Nanobody design against proteasome subunit beta from Cryptomonas

Target sequence: MDTIISIAGNDFAIIAMNTSVINSIVFVKEDLDKFMEIGKNKFLAVSGYPGDVAQFTDFIQKTLLLHSLRTGLPLSTHSVANCIRKEISECLRKNPFKISILLIGFDKGVGSSLYSVDNLGALQRMEYCVQGYAAFFLFSFLDRRYKPKMKIEDILDIIIQSKTILKNRFIINQINFLIKIVDSKGCRNIGII

Starting nanobody, numbered sequentially along the chain: EVQLVESGGGLVQAGGSLRLSCAASGFTLGDFQNYWYRQAPGKEREWVAAILIEDIIPYADSVKGRFTISRDNSKNTVYLQMNSLKPEDTAVYYCNVLKEIGPRFVISYWGQGTQVTVSS

Predicted structure:
Amino acid sequence: MDTIISIAGNDFAIIAMNTSVINSIVFVKEDLDKFMEIGKNKFLAVSGYPGDVAQFTDFIQKTLLLHSLRTGLPLSTHSVANCIRKEISECLRKNPFKISILLIGFDKGVGSSLYSVDNLGALQRMEYCVQGYAAFFLFSFLDRRYKPKMKIEDILDIIIQSKTILKNRFIINQINFLIKIVDSKGCRNIGII
Amino acid sequence: EVQLVESGGGLVQAGGSLRLSCAASGFTLGDFQNYWYRQAPGKEREWVAAILIEDIIPYADSVKGRFTISRDNSKNTVYLQMNSLKPEDTAVYYCNVLKEIGPRFVISYWGQGTQVTVSS
């Protein structure tokens, strides 16, 4: 089950994505190609049809790089979100991408932000978002628990409780989340919970 | 040789306390994310507590407020202080460490475990 949870906190934002942790000395992280760092302070998660995920990720990486080289300036998180929306919308006429986008970023002077773009090009700034089948089970929980300007510990508590909710609804799987953060210091992994 | 050795388990009455230790050798514990897991008979191994990157310390709901994870870098040892123990805490407790090595690889080591038994 592919689940992505994203939450904007106080001057940071996180993406939690389910992953497999194996009992070995060396472990290849599952689904690494679904994550893309954009510049220093932005992180993109792409979910959906696997061929479309790979194609879009490659395309948008090159498109954003070209834009940055031509302007000489890094794009803001809002500008990256609109670029993604534009590219998805333009493909609707020919060969639509069957994907969903979560973008988190930090911009100096603005702070952190979270954007969602669906497969029809609907762009929305959000405080929290869930993608995947788990959205059906988690959305009301997140809506009750989210508060503005949460600390990382509070957000991790929400992620941990989300694991419990999903485990109780599905009898089959352990759920592990790789936690990525973006703030003024950049993008980095916090760990797996 | 890389080694994790848990100790401090035992039998304790409900409401009591225990402190588990996990001594690391062959590597520096502070370079890794540090975890405690537990496994009750007939159940899957479950996560209990962690020291993550930048010393962010989350706990499982079932132990939050009762258990405290900590690390002493000078002794290369991670601890789990377990207070207000319940029979449901009865399990083998495992120390685990994890480190990202490059973009696609994670290295993980496990200890052999220590038994904790909480009687009613």

All structures here were computed, and effects on binding were inferred from the modelled interfaces rather than measured.

1. The first variant combined L98->N and R104->Q in the nanobody's CDR3, and predicted affinity was about unchanged. Residue 98 only grazed target I192 in either form. Q104 lost the arginine's salt bridge to target D33 but kept the backbone hydrogen bond to K29 and the contact with L32, suggesting that the charge pair mattered little. The starting design was kept.

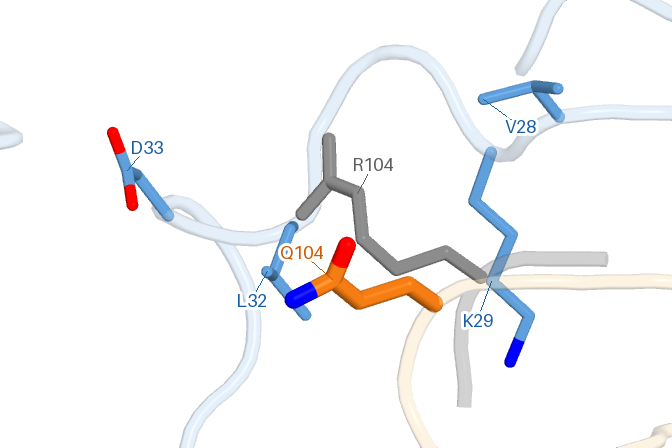
R104->Q near target V28, K29, L32 and D33, with the old side chain gray, the new one orange and target residues blue. Dashes in these pictures mark polar contacts in a single prediction; the description keeps to bonds found in a majority of the models.

2. With E54->Q and I56->V in CDR2, the variant underperformed badly in silico and was dropped. E54 had formed a salt bridge with target R188, while I56 had rested against target I152 and I190. The variant could not be placed reliably on the target. Losing the charge, shortening the hydrophobic side chain, or both may have loosened CDR2.

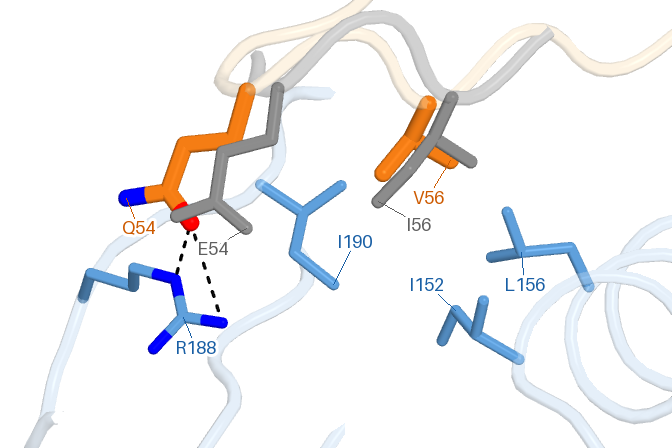
E54->Q and I56->V beside target I152, L156, R188 and I190.

3. The CDR2 mutations L52->R and Y59->I came out far behind in the prediction and were discarded. L52 had nestled against target I190 and I193, whereas Y59 had only brushed target I160. No dependable binding mode emerged. A charged arginine among isoleucines would be costly to bury, making it the likelier cause, although it was not tested alone.

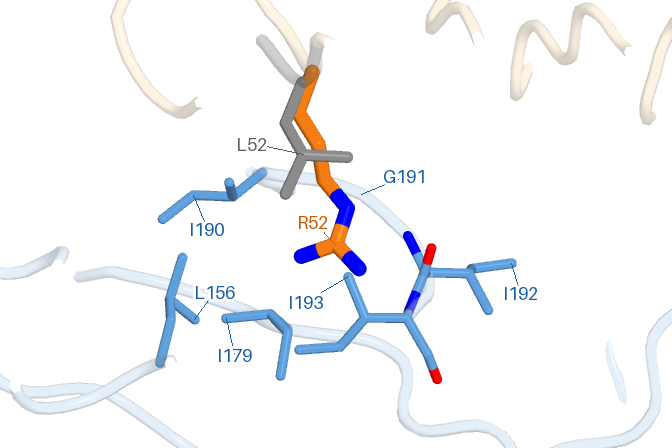
L52->R, with the variant laid onto the earlier design's pose, near target L156, I190 and I193.

4. Pairing Y35->F in CDR1 with Y109->R in CDR3 gave a variant far inferior by the score, which was set aside. Y35 had hydrogen-bonded to the backbone of target I192, and Y109 had lain at the margin near target I25. The model found no convincing placement. Phenylalanine lacks the hydroxyl needed for that bond, a plausible explanation for the loss.

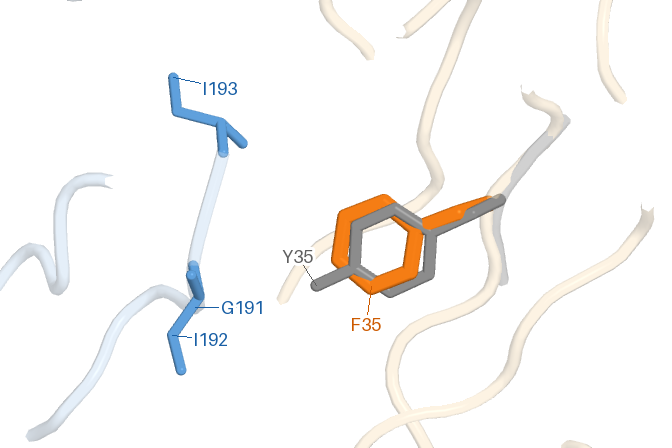
Y35->F next to target G191, I192 and I193.

5. A variant carrying Q33->I in CDR1 and L52->Y in CDR2 was expected to be a much weaker binder and was not kept. Q33 had made only slight contact with the target strand from I190 to I192, and L52 had sat against I190 and I193. The modelled complex became too uncertain to interpret. Tyrosine may have been too bulky or polar for the leucine's place.

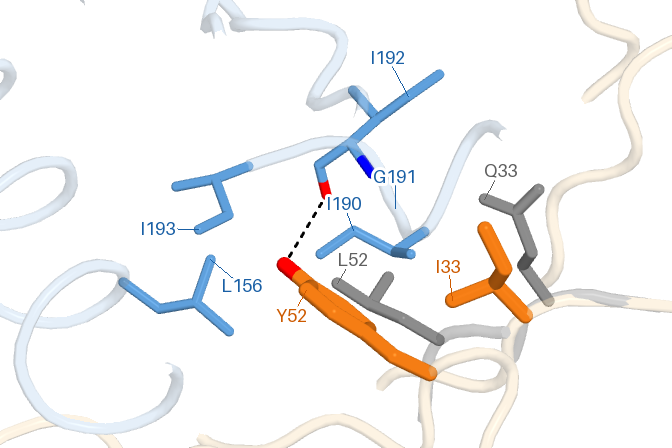
L52->Y and Q33->I near target L156 and the strand from I190 to I193.

6. F105->Y and Y109->R, both in CDR3, left the variant level with the starting design in the prediction. Residue 105 traded contacts with target V26 and V28 for one with K29, and R109 stayed peripheral, near target F27. Because Y109->R was tolerated here, Y35->F became the stronger suspect in variant 4. Neither mutation was carried forward.

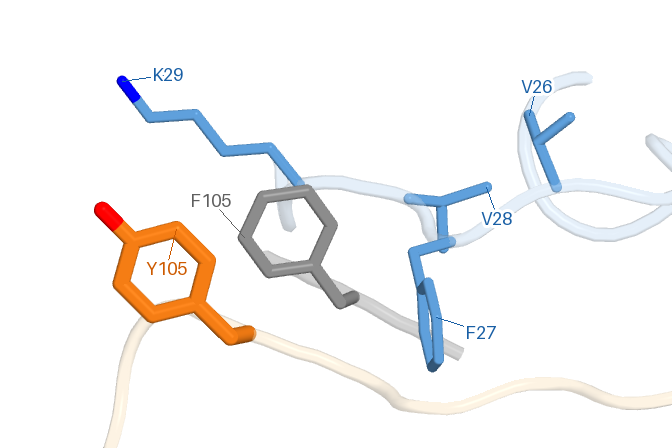
F105->Y beside target V26, F27, V28 and K29.

7. With I53->A and P58->V in CDR2, the variant outperformed the starting design in silico. A53 kept both the backbone hydrogen bond and the contact with target I190, so a large side chain seemed unnecessary there. V58 retained the proline's contact with target L156 and also reached I160, covering more of a hydrophobic helix face. Framework contacts with target Q174 and N23 were lost. Either mutation could have supplied the gain, and both entered the best design so far.

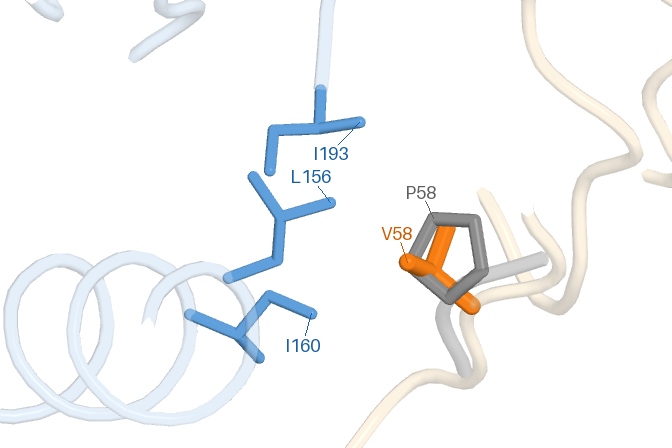
P58->V near target L156, I160 and I193.

8. Adding Q33->W in CDR1 and V106->F in CDR3 gave higher predicted affinity. The broad ring of W33 lay along target N189, I190 and G191, a strand that glutamine had only skimmed. In the parent design, CDR3 had shifted along the target by one residue relative to the start, leaving V106 backbone-bonded to target V26 and touching V28. F106 kept that bond while its ring contacted V26 and I192, plausibly linking two hydrophobic strands. Although binder L52 and I56 lost contact with target I190, this became the best design so far.

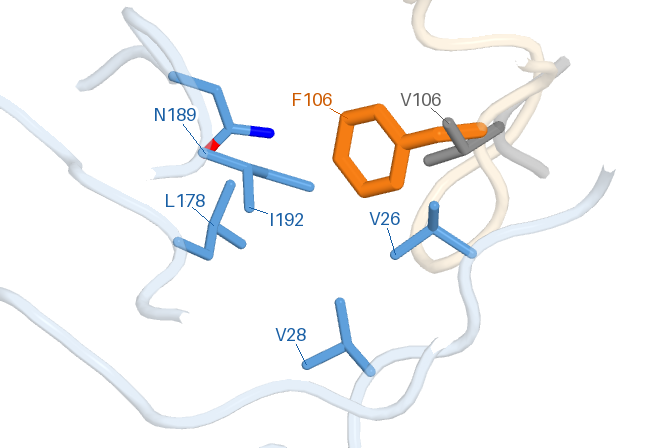
V106->F among target V26, V28, L178, N189 and I192.

9. Y35->L in CDR1 together with R104->W in CDR3 fell far behind the best design so far in the prediction, and the variant was dropped. L35 lost the hydrogen bond to target I192 and hardly reached that residue. W104 gave up the salt bridge to target D33 but settled among M17, V28, L32, F35, F43, L178 and K180, a largely hydrophobic pocket. Those added contacts did not rescue the variant, possibly because losing Y35 cost more.

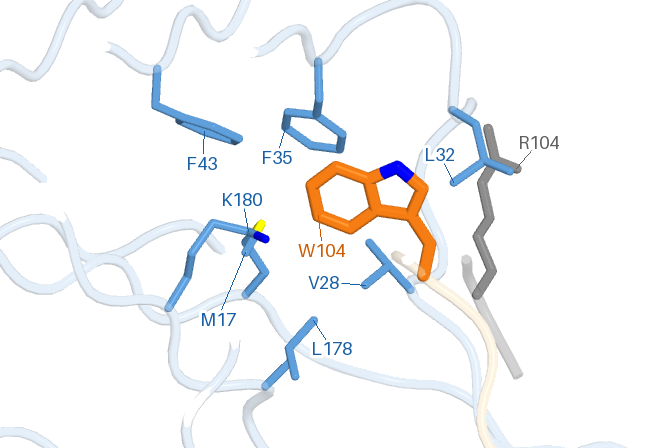
R104->W among target M17, V28, L32, F35, F43, L178 and K180.

10. The variant with I56->P in CDR2 and F106->Y in CDR3 was inferior by the score and was not retained. P56 still touched target I152. Y106 kept contact with target I192 and gained a hydrogen bond to N189, but lost both the backbone bond and the packing with V26. The hydroxyl may have drawn the ring out of position, though proline could also have strained CDR2.

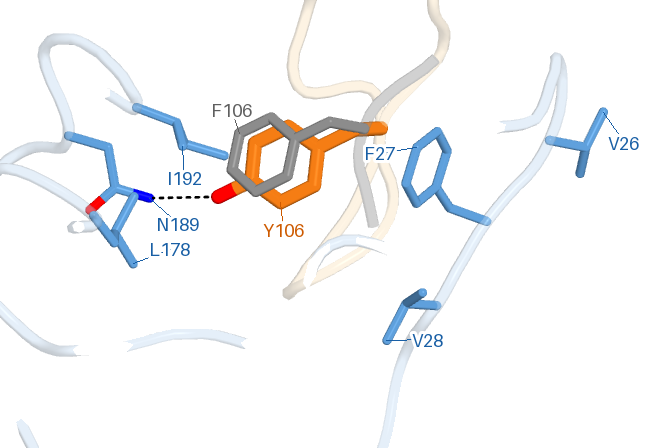
F106->Y near target V26, V28, L178, N189 and I192.

11. Predicted affinity was far lower with L52->N and E54->Y in CDR2, and both were discarded. These mutations put a polar group where leucine had met target I193 and removed the charge that paired with target R188. No trustworthy complex resulted. Every replacement at binder 52 or 54 had now accompanied a large loss, though always alongside a second mutation.

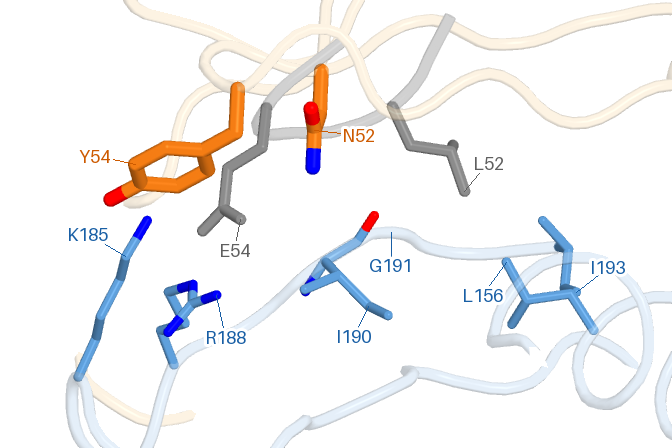
L52->N and E54->Y near target L156, R188, I190 and I193.

12. Combining V58->Y in CDR2 with F106->L in CDR3 underperformed in silico, so the best design so far stood. Y58 kept the contacts with target L156 and I160 and added hydrogen bonds to D157. L106 still reached target I192 but lost its backbone bond and packing with V26. Leucine may have been too small to span both strands, and the extra hydrogen bonds at 58 did not yield a net benefit.

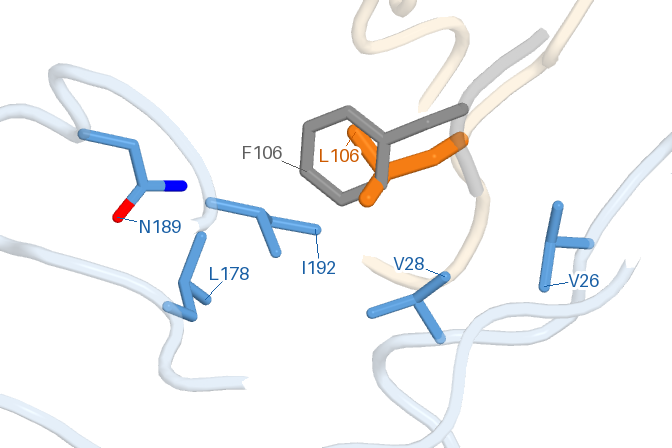
F106->L near target V26, V28, L178, N189 and I192.

13. W33->I in CDR1 and S108->Q in CDR3 made little difference to predicted affinity, and neither was adopted. I33 only grazed target I190 and G191. Q108 preserved the backbone hydrogen bond to target S24, which needs no particular side chain, and added contact with V26. Either the two effects offset each other or both were small.

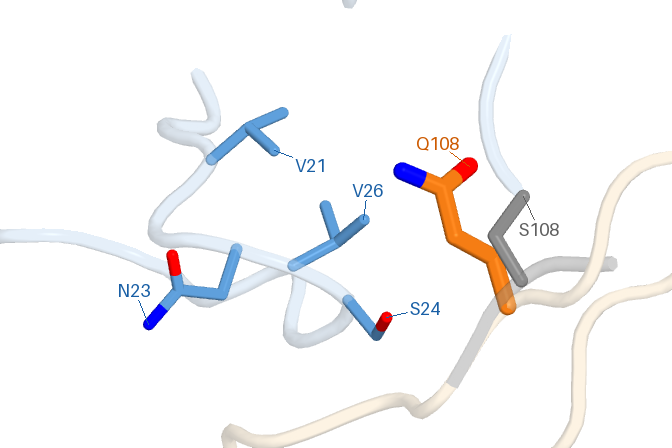
S108->Q beside target V21, N23, S24 and V26.

14. The reversion W33->Q in CDR1, made with Y59->V in CDR2, roughly tied with the best design so far by the score. Q33 touched only target G191, and V59 lost the tyrosine's faint contact with target I160. Meanwhile, binder L52 and I56 regained contact with target I190. Tryptophan at 33 thus seemed dispensable, hinting that F106 had contributed more in variant 8. W33 and Y59 stayed in place.

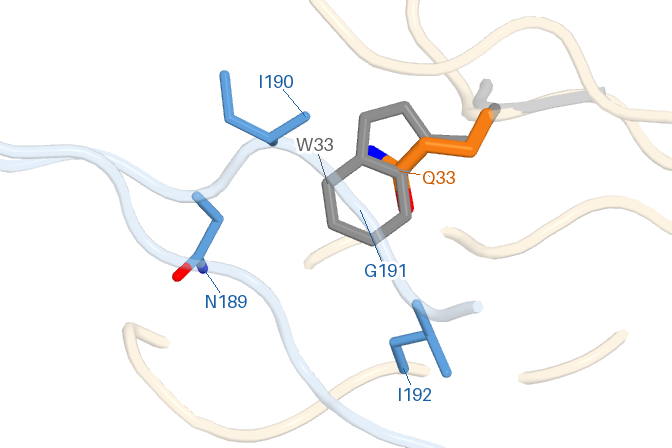
W33->Q along target N189, I190, G191 and I192.

15. With Y35->W in CDR1 and Y59->W in CDR2, the nanobody was expected to be a far weaker binder, and the variant was set aside. W35 still touched target I192 and hydrogen-bonded to its backbone, while W59 remained marginal near target I160. Binder R104 switched its salt bridge from target D33 to E30. These contacts did not explain so large a loss. If position 35 was responsible, it required tyrosine's size and shape as well as a hydrogen bond donor.

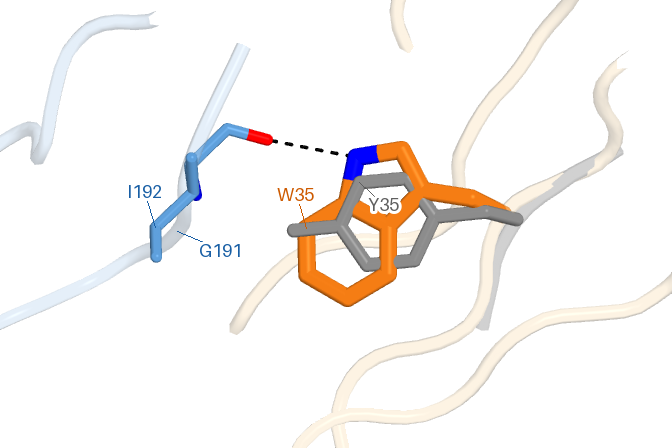
Y35->W next to target G191 and I192.

16. Y35->I in CDR1 plus F106->Y in CDR3 had lower predicted affinity and was not carried forward. I35 lost the hydrogen bond to target I192, although framework W47 picked up a bond to that backbone, perhaps softening the loss. Y106 again bonded to target N189, left V26 and I192, and moved its backbone pairing to V28. As in variant 10, tyrosine at 106 coincided with losing V26.

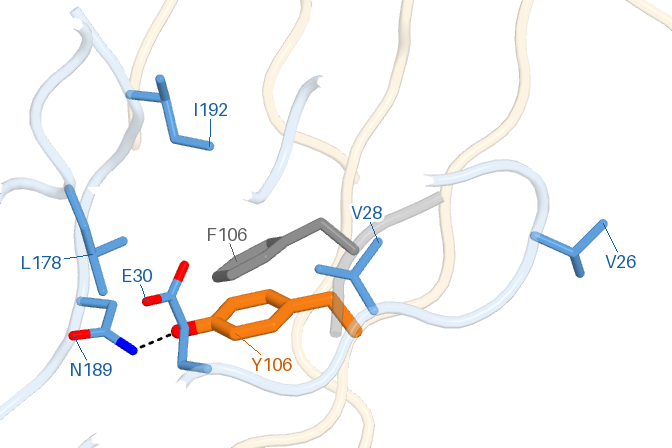
F106->Y near target V26, V28, E30, L178, N189 and I192.

17. The CDR3 mutations R104->D and F105->I came out about even with the best design so far in the prediction. D104 exchanged the backbone bond to target V28 and the salt bridge to D33 for a salt bridge to K180, a hydrogen bond to N189 and contact with L178. I105 kept only a light touch on target F27. Opposite charges at 104 each found a partner, suggesting that neither was specifically required. The pair was not adopted.

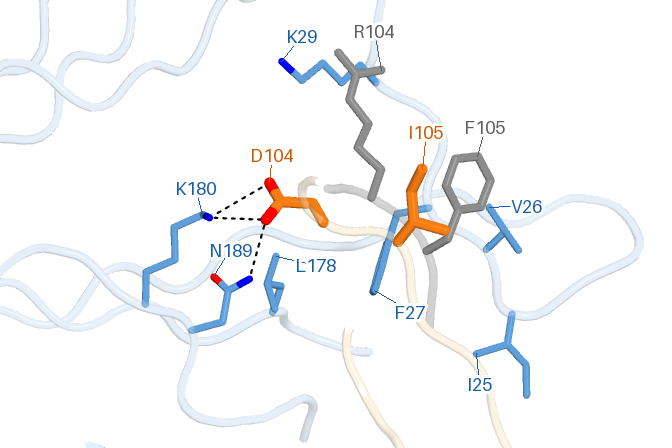
R104->D and F105->I near target V26, F27, L178, K180 and N189.

18. R104->W and F105->R in CDR3 gave a variant superior by the score, and both were kept. W104 retained the backbone bond to target V28, hydrogen-bonded to E30, and occupied the pocket lined by M17, V28, F35, F43, L178 and K180. R105 still lay against target F27. Burying the large ring plausibly drove the gain, although R105 may have helped. Tryptophan had reached this pocket in variant 9 too, but this time binder Y35 was intact.

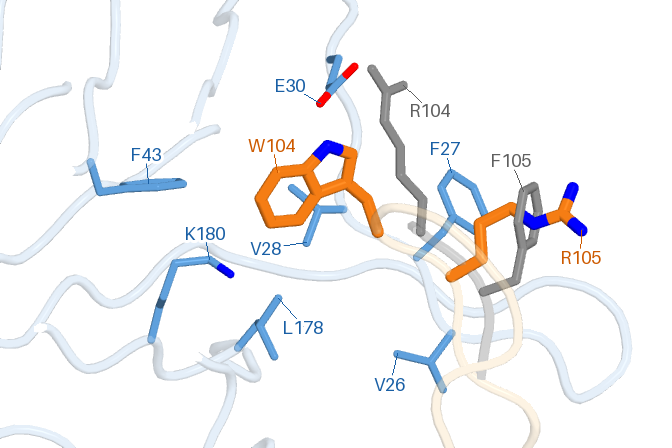
R104->W and F105->R near target F27, V28, E30, F43, L178 and K180.

Variant 18 was the best design overall, with a confidently modelled interface and much higher predicted affinity than the start. It carried Q33->W, I53->A, P58->V, R104->W, F105->R and V106->F.

Final sequence: EVQLVESGGGLVQAGGSLRLSCAASGFTLGDFWNYWYRQAPGKEREWVAAILAEDIIVYADSVKGRFTISRDNSKNTVYLQMNSLKPEDTAVYYCNVLKEIGPWRFISYWGQGTQVTVSS

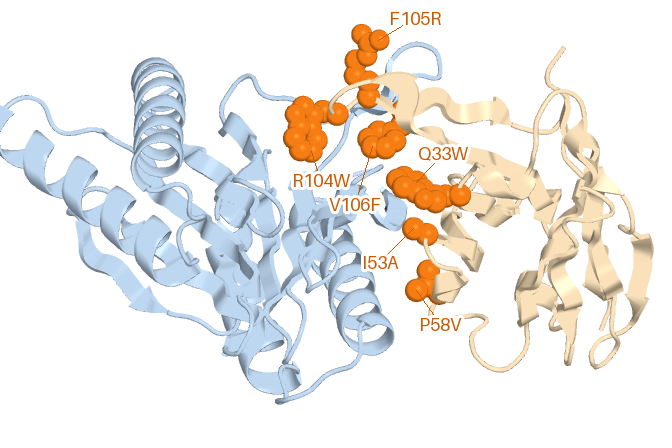
The final complex, with the target pale blue, the binder pale orange and side chains that differ from the start as orange spheres.

The predictions favored a binder that held two stretches of target backbone and covered the hydrophobic surface nearby. CDR3 residues 104, 106 and 108 paired with target V28, V26 and S24, while binder A53 and Y35 bonded to target I190 and I192. The favored side chains were tryptophan at 104 for the pocket around target F35, F43 and L178, phenylalanine at 106 to span target V26 and I192, and tyrosine at 35. In CDR2, the models favored leucine at 52 against target I193, glutamate at 54 opposite R188, and aliphatic residues at 56 and 58 against the helix bearing I152 and L156. Binder positions 33, 98, 105, 108 and 109 appeared more tolerant, and the salt bridge to target D33 seemed expendable.

Since mutations came in pairs, these preferences remained inferences. The predictions argued against replacing binder Y35, putting polar or bulky residues at 52, removing the charge at 54, or exchanging F106 for tyrosine or leucine, even when the variant offered new contacts in return.